# Fitting a Nanobody to a YdhG-like Domain

How does a binder grip a surface that mixes oily side chains with charged ones? This site on the YdhG-like domain-containing protein from a Clostridiales bacterium presents tryptophan, methionine and tyrosine alongside glycine-bearing loops, glutamate, lysine and arginine. Covering nonpolar groups is generally favorable, but polar groups stripped of water need new partners.

The target sequence: MEEKKKLETIDEYIAEYPAELQVKMQELREFIKKCAPEATERISWGMPTFYIQGNLVHFAMNKGYIGLYPGESGVSVFIDDLADYTTTKGSIHLPLNKSMPYDLIKRIVEYRVDENKKIAQERLEKKKNKKK

The starting nanobody: QVQLQESGGGLVQAGGSLRLSCATSTHLSNLIIMAWFRQAPGKEREFVAVLLISPGYTDYANSVKNRFTISRDNAKNTVYLQMNSLKPEDTAVYYCAAASYLTSEEDLEDIANWGQGTQVTVSS

All structures and changes in binding described here come from computation, not experiment. Residues are numbered sequentially along each chain, without an antibody numbering scheme. Each step makes its swaps in the running best, which at first is the starting nanobody.

## CDR3 and CDR2

The binder's Tyr101, in CDR3, rests against target Glu72. What happens when Tyr101Arg offers that acid a positive charge?

Computed binding goes down, and the swap is dropped. Arg101 only grazes target Glu72 and Ile119. The binder shifts, gaining contacts that include a salt bridge from its Glu106 to target Arg42, while its Ser100 leaves target Lys89. Opposite charge apparently cannot replace the ring's packing.

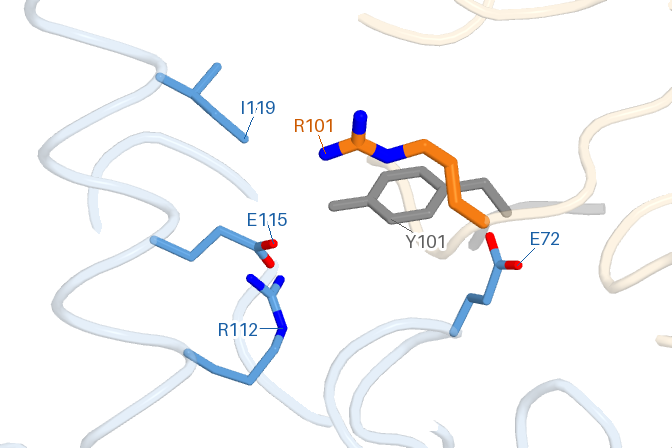
Tyr101Arg, with the old side chain gray, the new one orange, and target Glu72, Arg112, Glu115 and Ile119 blue. Throughout, dashed lines are the polar contacts of just the one model drawn; the text follows the consensus of the predictions, so the two can differ.

In CDR2, Tyr57 lies against target Trp45 and Gly46, while Asp107 in CDR3 has no steady partner on the target. What should we expect from Tyr57Pro with Asp107Asn?

The pair is predicted to impair binding severely and is discarded. The binder can no longer be placed reliably. Proline removes an aromatic surface and constrains the backbone, a plausible cause, though the lost charge could also matter.

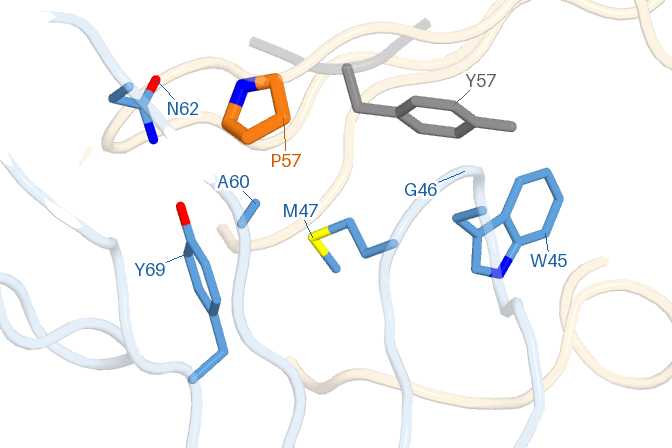
Tyr57Pro, shown with target Trp45, Gly46 and Met47.

Ser54, also in CDR2, lightly brushes target Tyr65 and Tyr69. How does the longer reach of Ser54Lys play out?

This variant is expected to be a far weaker binder, so serine stays. No dependable arrangement of the complex emerges. Perhaps a long, charged side chain finds too little room beside the two tyrosines.

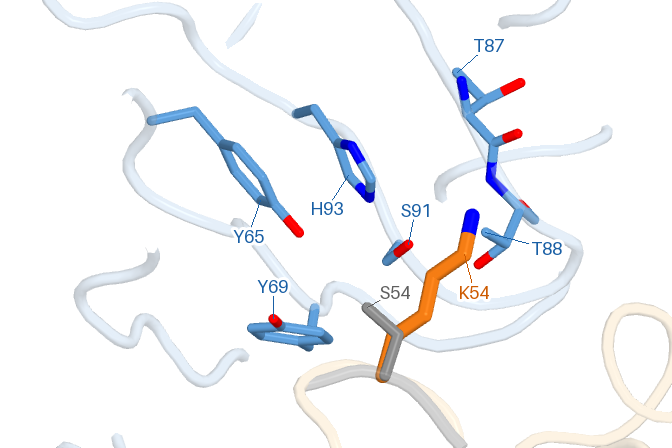
Ser54Lys overlaid on the earlier pose, near target Tyr65, Tyr69 and Thr88.

Binder Tyr101 meets target Glu72, and binder Leu108 helps cover target Trp45. What follows from Tyr101His together with Leu108Gly?

The modelled interface deteriorates sharply, and the starting design remains the running best. There is no trustworthy structure to inspect. Both swaps shrink a contacting side chain, and glycine may also loosen CDR3, but their effects cannot be separated.

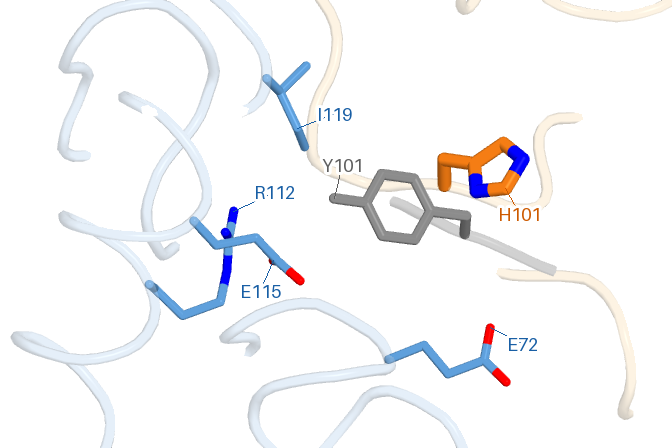
Tyr101His, shown with target Glu72, Arg112 and Ile119.

Glu105 in CDR3 lies against target Ser44 and Trp45, hydrogen bonding to the serine and to the tryptophan's backbone. What comes of trading those bonds for a ring with Glu105Phe?

Computed binding goes up, and this becomes the running best. The binder shifts, and its Phe105 settles against Ile119 and Arg123 on a target helix. Binder Ser104 now meets target Gly54 and forms a backbone hydrogen bond with Asn55, while binder Tyr101 reaches target Lys89. In exchange, binder Leu52 and Thr103 lose contacts with target Trp45. The ring probably suits the isoleucine and the arginine's hydrocarbon stem, although the wider rearrangement may contribute too.

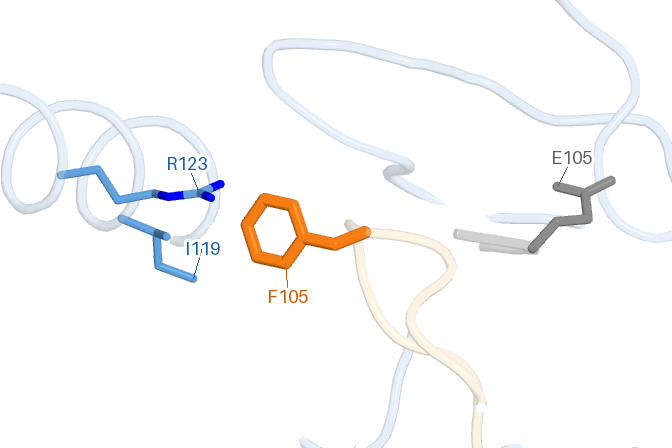
Glu105Phe beside target Ile119 and Arg123, with the earlier binder overlaid on the new pose.

## The Lys89 loop and the periphery

Asn30 in CDR1 skims target Thr88, and binder Tyr101 now touches target Glu72 and Lys89. How do Asn30Leu and Tyr101Thr fare together?

They underperform badly in silico, and neither is kept. The binder's position becomes uncertain. Short, branched threonine may fail to reach the ring's partners, though the leucine could share responsibility.

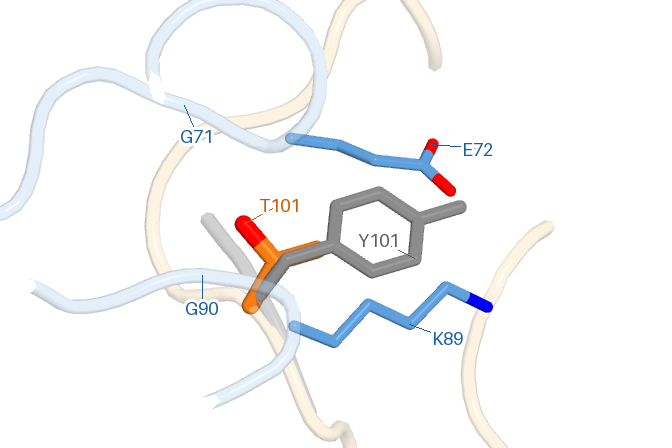
Tyr101Thr overlaid on the earlier pose, with target Glu72, Lys89 and Gly90.

Asp110 in CDR3 makes no lasting contact with the target. What does reversing its charge with Asp110Lys do?

Computed binding falls steeply, so aspartate stays. Lys110 has no steady target contact either, yet binder Ser104 loses its hold on target Gly54 and Asn55, and binder Tyr101 leaves target Lys89. New contacts appear with target Trp45 and Tyr69. The effect seems indirect, perhaps through the shape of CDR3 or the binder's overall charge.

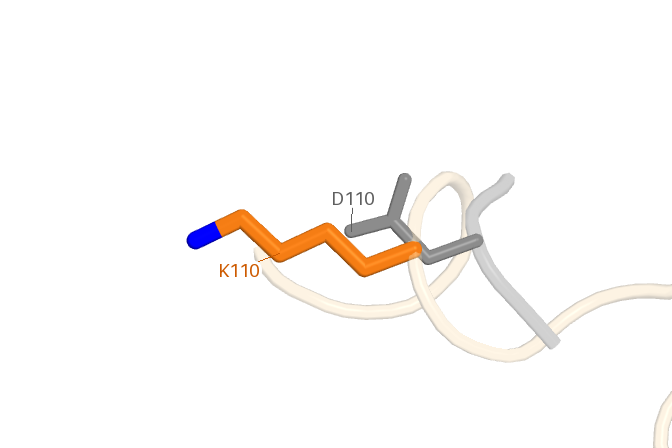
Asp110Lys, with no target residue near enough to draw.

Pro55 in CDR2 sits against target Ala60 and Asn62. Ser100 in CDR3 touches target Lys89 and shares a backbone hydrogen bond with Gly90. Where do Pro55Leu and Ser100Gly take us?

They give a much weaker predicted binder, which is set aside. No clear binding geometry is found. Both swaps free the backbone, so the loops may hold their shapes less well.

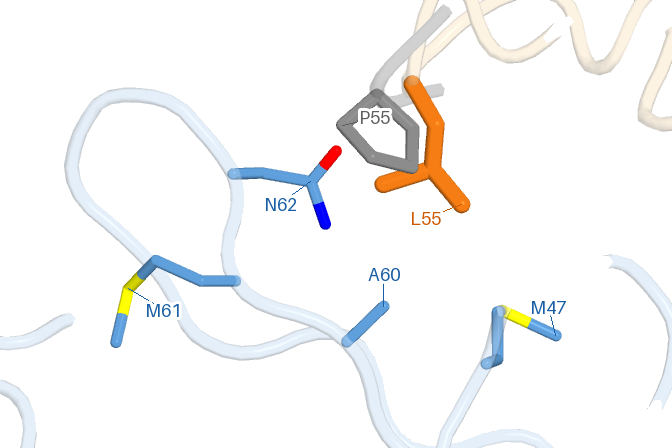
Pro55Leu, shown with target Met47, Ala60 and Asn62.

Binder Asn30 has only its glancing contact with target Thr88. What if Asn30Asp adds a charge while keeping the shape?

Computed binding is essentially unchanged, and the running best keeps asparagine. Asp30 has no steady target contact, suggesting that the original touch contributes little.

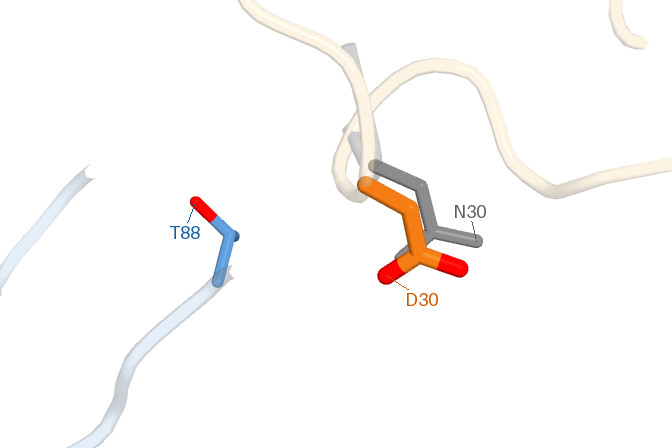
Asn30Asp, shown with target Thr88.

## Around the target's Trp45 and Met47

Binder Ser104 nestles against target Gly54 and hydrogen bonds with Arg112, Asn116 and the backbone of Asn55. What is the effect of removing its hydroxyl with Ser104Ala?

The modelled interface deteriorates greatly, and serine is retained. The complex no longer takes a reliable form. Since only an oxygen is removed, the hydroxyl's hydrogen bonds probably anchor this stretch of CDR3.

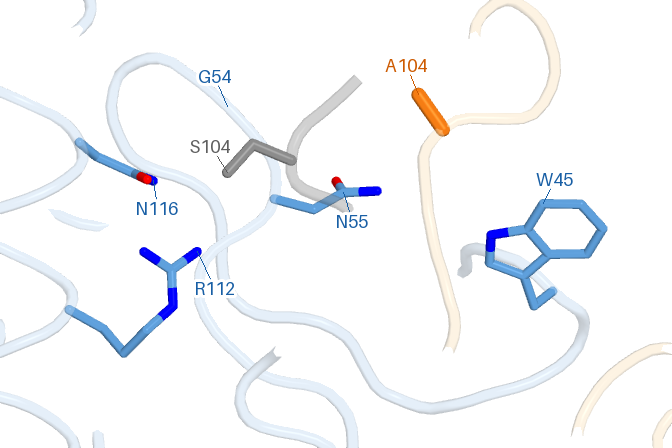
Ser104Ala overlaid on the earlier pose, with target Gly54, Asn55, Arg112 and Asn116.

Binder Pro55 contacts target Ala60 and Asn62, and binder Tyr101 contacts target Glu72 and Lys89. What about Pro55Trp with Tyr101Phe?

This combination is predicted to impair binding heavily and is not carried forward. It leaves the binder without a convincing placement. Tryptophan may be too bulky for proline's spot, but this step alone cannot distinguish that from the loss of tyrosine's hydroxyl.

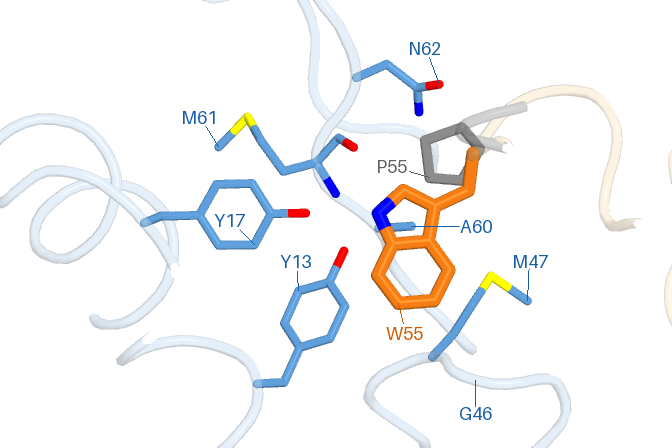
Pro55Trp overlaid on the earlier pose, with target Met47, Ala60, Met61 and Asn62.

Leu52 in CDR2 leans on target Met47. How does that contact respond to Leu52Tyr?

The variant falls far behind the running best in silico, so leucine stays. Its binding mode is unresolved, but a larger ring with a polar tip plausibly fits poorly where leucine meets methionine.

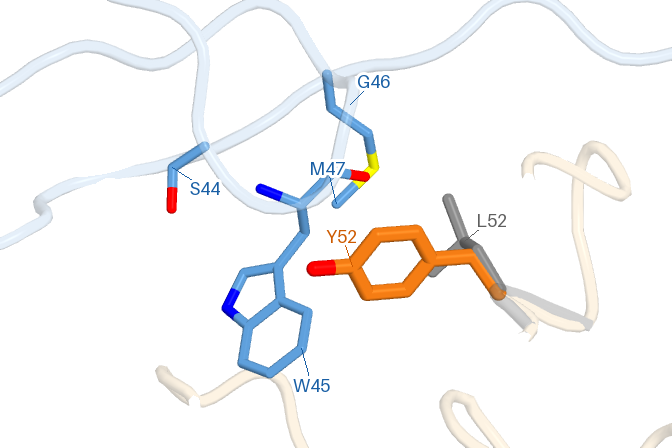
Leu52Tyr overlaid on the earlier pose, with target Ser44, Trp45 and Met47.

Ile32 in CDR1 covers target Tyr69 and Gly90, while Leu102 in CDR3 lies against target Trp45 and His58. What do Ile32Pro and Leu102Tyr bring?

Computed binding drops a long way, and both are rejected. The new contacts cannot be read with confidence. Proline could distort CDR1, tyrosine could crowd leucine's site, or both could happen.

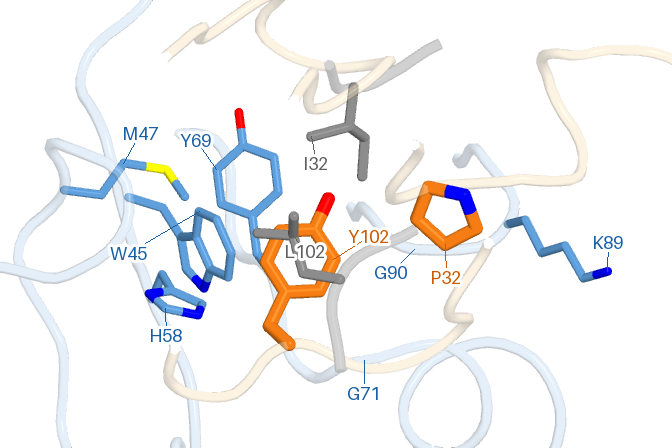
Leu102Tyr and Ile32Pro, shown with target Trp45, His58, Tyr69 and Gly90.

## CDR3 beside the target's Lys89 and Glu72

Binder Ser100 touches target Lys89 and bonds to the backbone of Gly90, while neighboring Tyr101 spans target Glu72 and Lys89. What results from Ser100Leu with Tyr101Phe?

The modelled interface improves, and both swaps enter the running best. Leu100 keeps serine's contacts, and Phe101 stays against target Glu72 but gives up Lys89. Leucine may cover lysine's hydrocarbon stem better, though neither swap can claim the gain alone. Phenylalanine is tolerated here, which points toward Pro55Trp as the trouble in the earlier pairing.

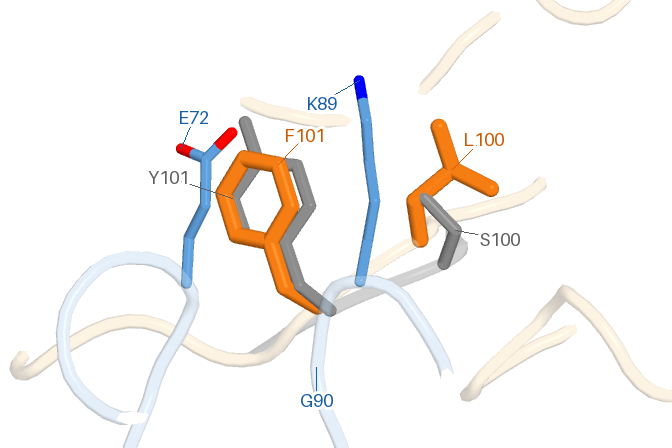
Tyr101Phe and Ser100Leu, shown with target Glu72, Lys89 and Gly90.

Binder Ser54 now makes a backbone hydrogen bond to target Tyr69, and binder Leu100 engages target Lys89 and Gly90. What if one shrinks and the other grows, with Ser54Gly and Leu100Trp?

The result is expected to be a stronger binder and becomes the running best. Trp100 preserves the contact with target Lys89 and the backbone bond to Gly90. Gly54 only brushes target Asn62 and Tyr69, but binder Pro55 now presses against that tyrosine, while binder Val50 leaves target Trp45. A broad ring may suit the lysine, and glycine may let CDR2 settle differently. Their separate shares are unknown.

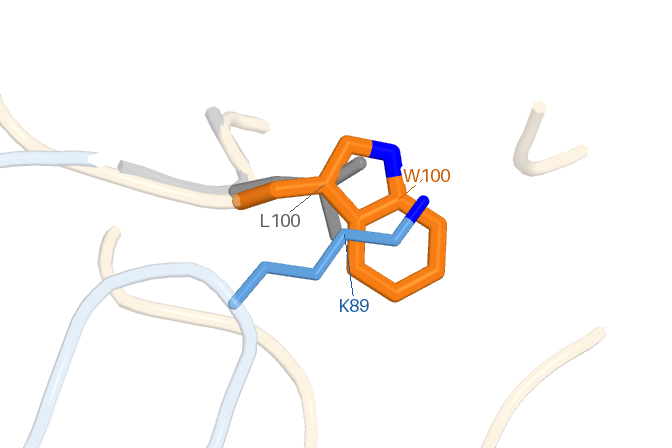
Leu100Trp, shown with target Lys89.

Binder Phe101 rests on target Glu72, and binder Leu102 on target Trp45 and His58. How do the more polar Phe101Arg and Leu102His compare?

They underperform by a wide margin in silico, leaving the running best unchanged. No credible pose is obtained. Arginine at 101 has already lowered computed binding on its own, and histidine may forfeit leucine's nonpolar fit.

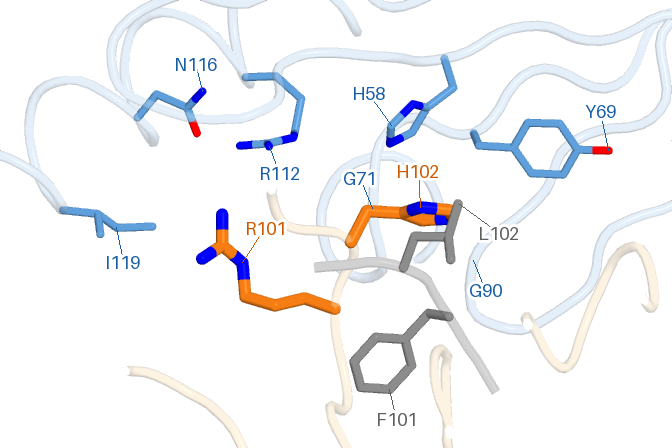
Leu102His and Phe101Arg, shown with target His58, Tyr69 and Arg112.

## The whole interface

The best design carries Ser54Gly, Ser100Trp, Tyr101Phe and Glu105Phe. It is predicted to bind far better than the start, with a confidently modelled interface.

Its sequence: QVQLQESGGGLVQAGGSLRLSCATSTHLSNLIIMAWFRQAPGKEREFVAVLLIGPGYTDYANSVKNRFTISRDNAKNTVYLQMNSLKPEDTAVYYCAAAWFLTSFEDLEDIANWGQGTQVTVSS

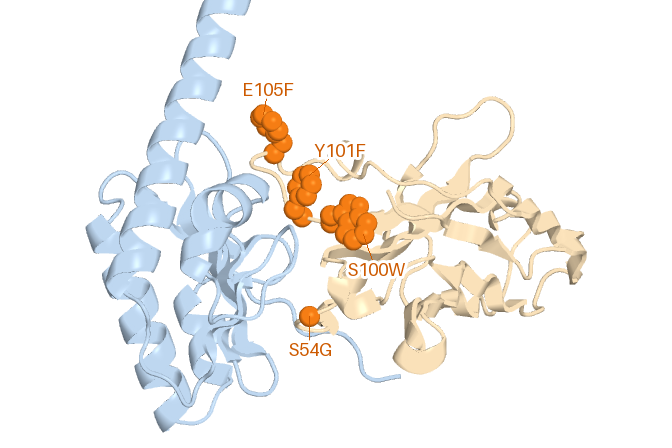
The final complex, with the target pale blue, the binder pale orange, and side chains that differ from the start as orange spheres.

What, then, does this target want? The predictions favor nonpolar cover for its Trp45, supplied by binder Ile33, Tyr57, Leu102 and Leu108. Nearby they favor compact hydrophobic residues, with binder Leu52 on target Met47, Pro55 on target Ala60 and Tyr69, and Ile32 on target Tyr69 and Gly90. Binder position 54 appears best kept small.

In CDR3, they favor rings lying against the target's charged side chains: Trp100 on Lys89, Phe101 on Glu72 and Phe105 on Arg123, although only the gain at 105 is isolated by a single swap. Backbone hydrogen bonds to target Gly90 and Asn55 accompany this packing, and binder Ser104 offers its hydroxyl to target Arg112 and Asn116.

The predictions argue against removing that hydroxyl, putting tyrosine at binder position 52, or adding positive charge at 54, 101 or even the noncontacting 110. Replacing binder Pro55 or Leu102 also looks risky, though that evidence comes only from paired swaps.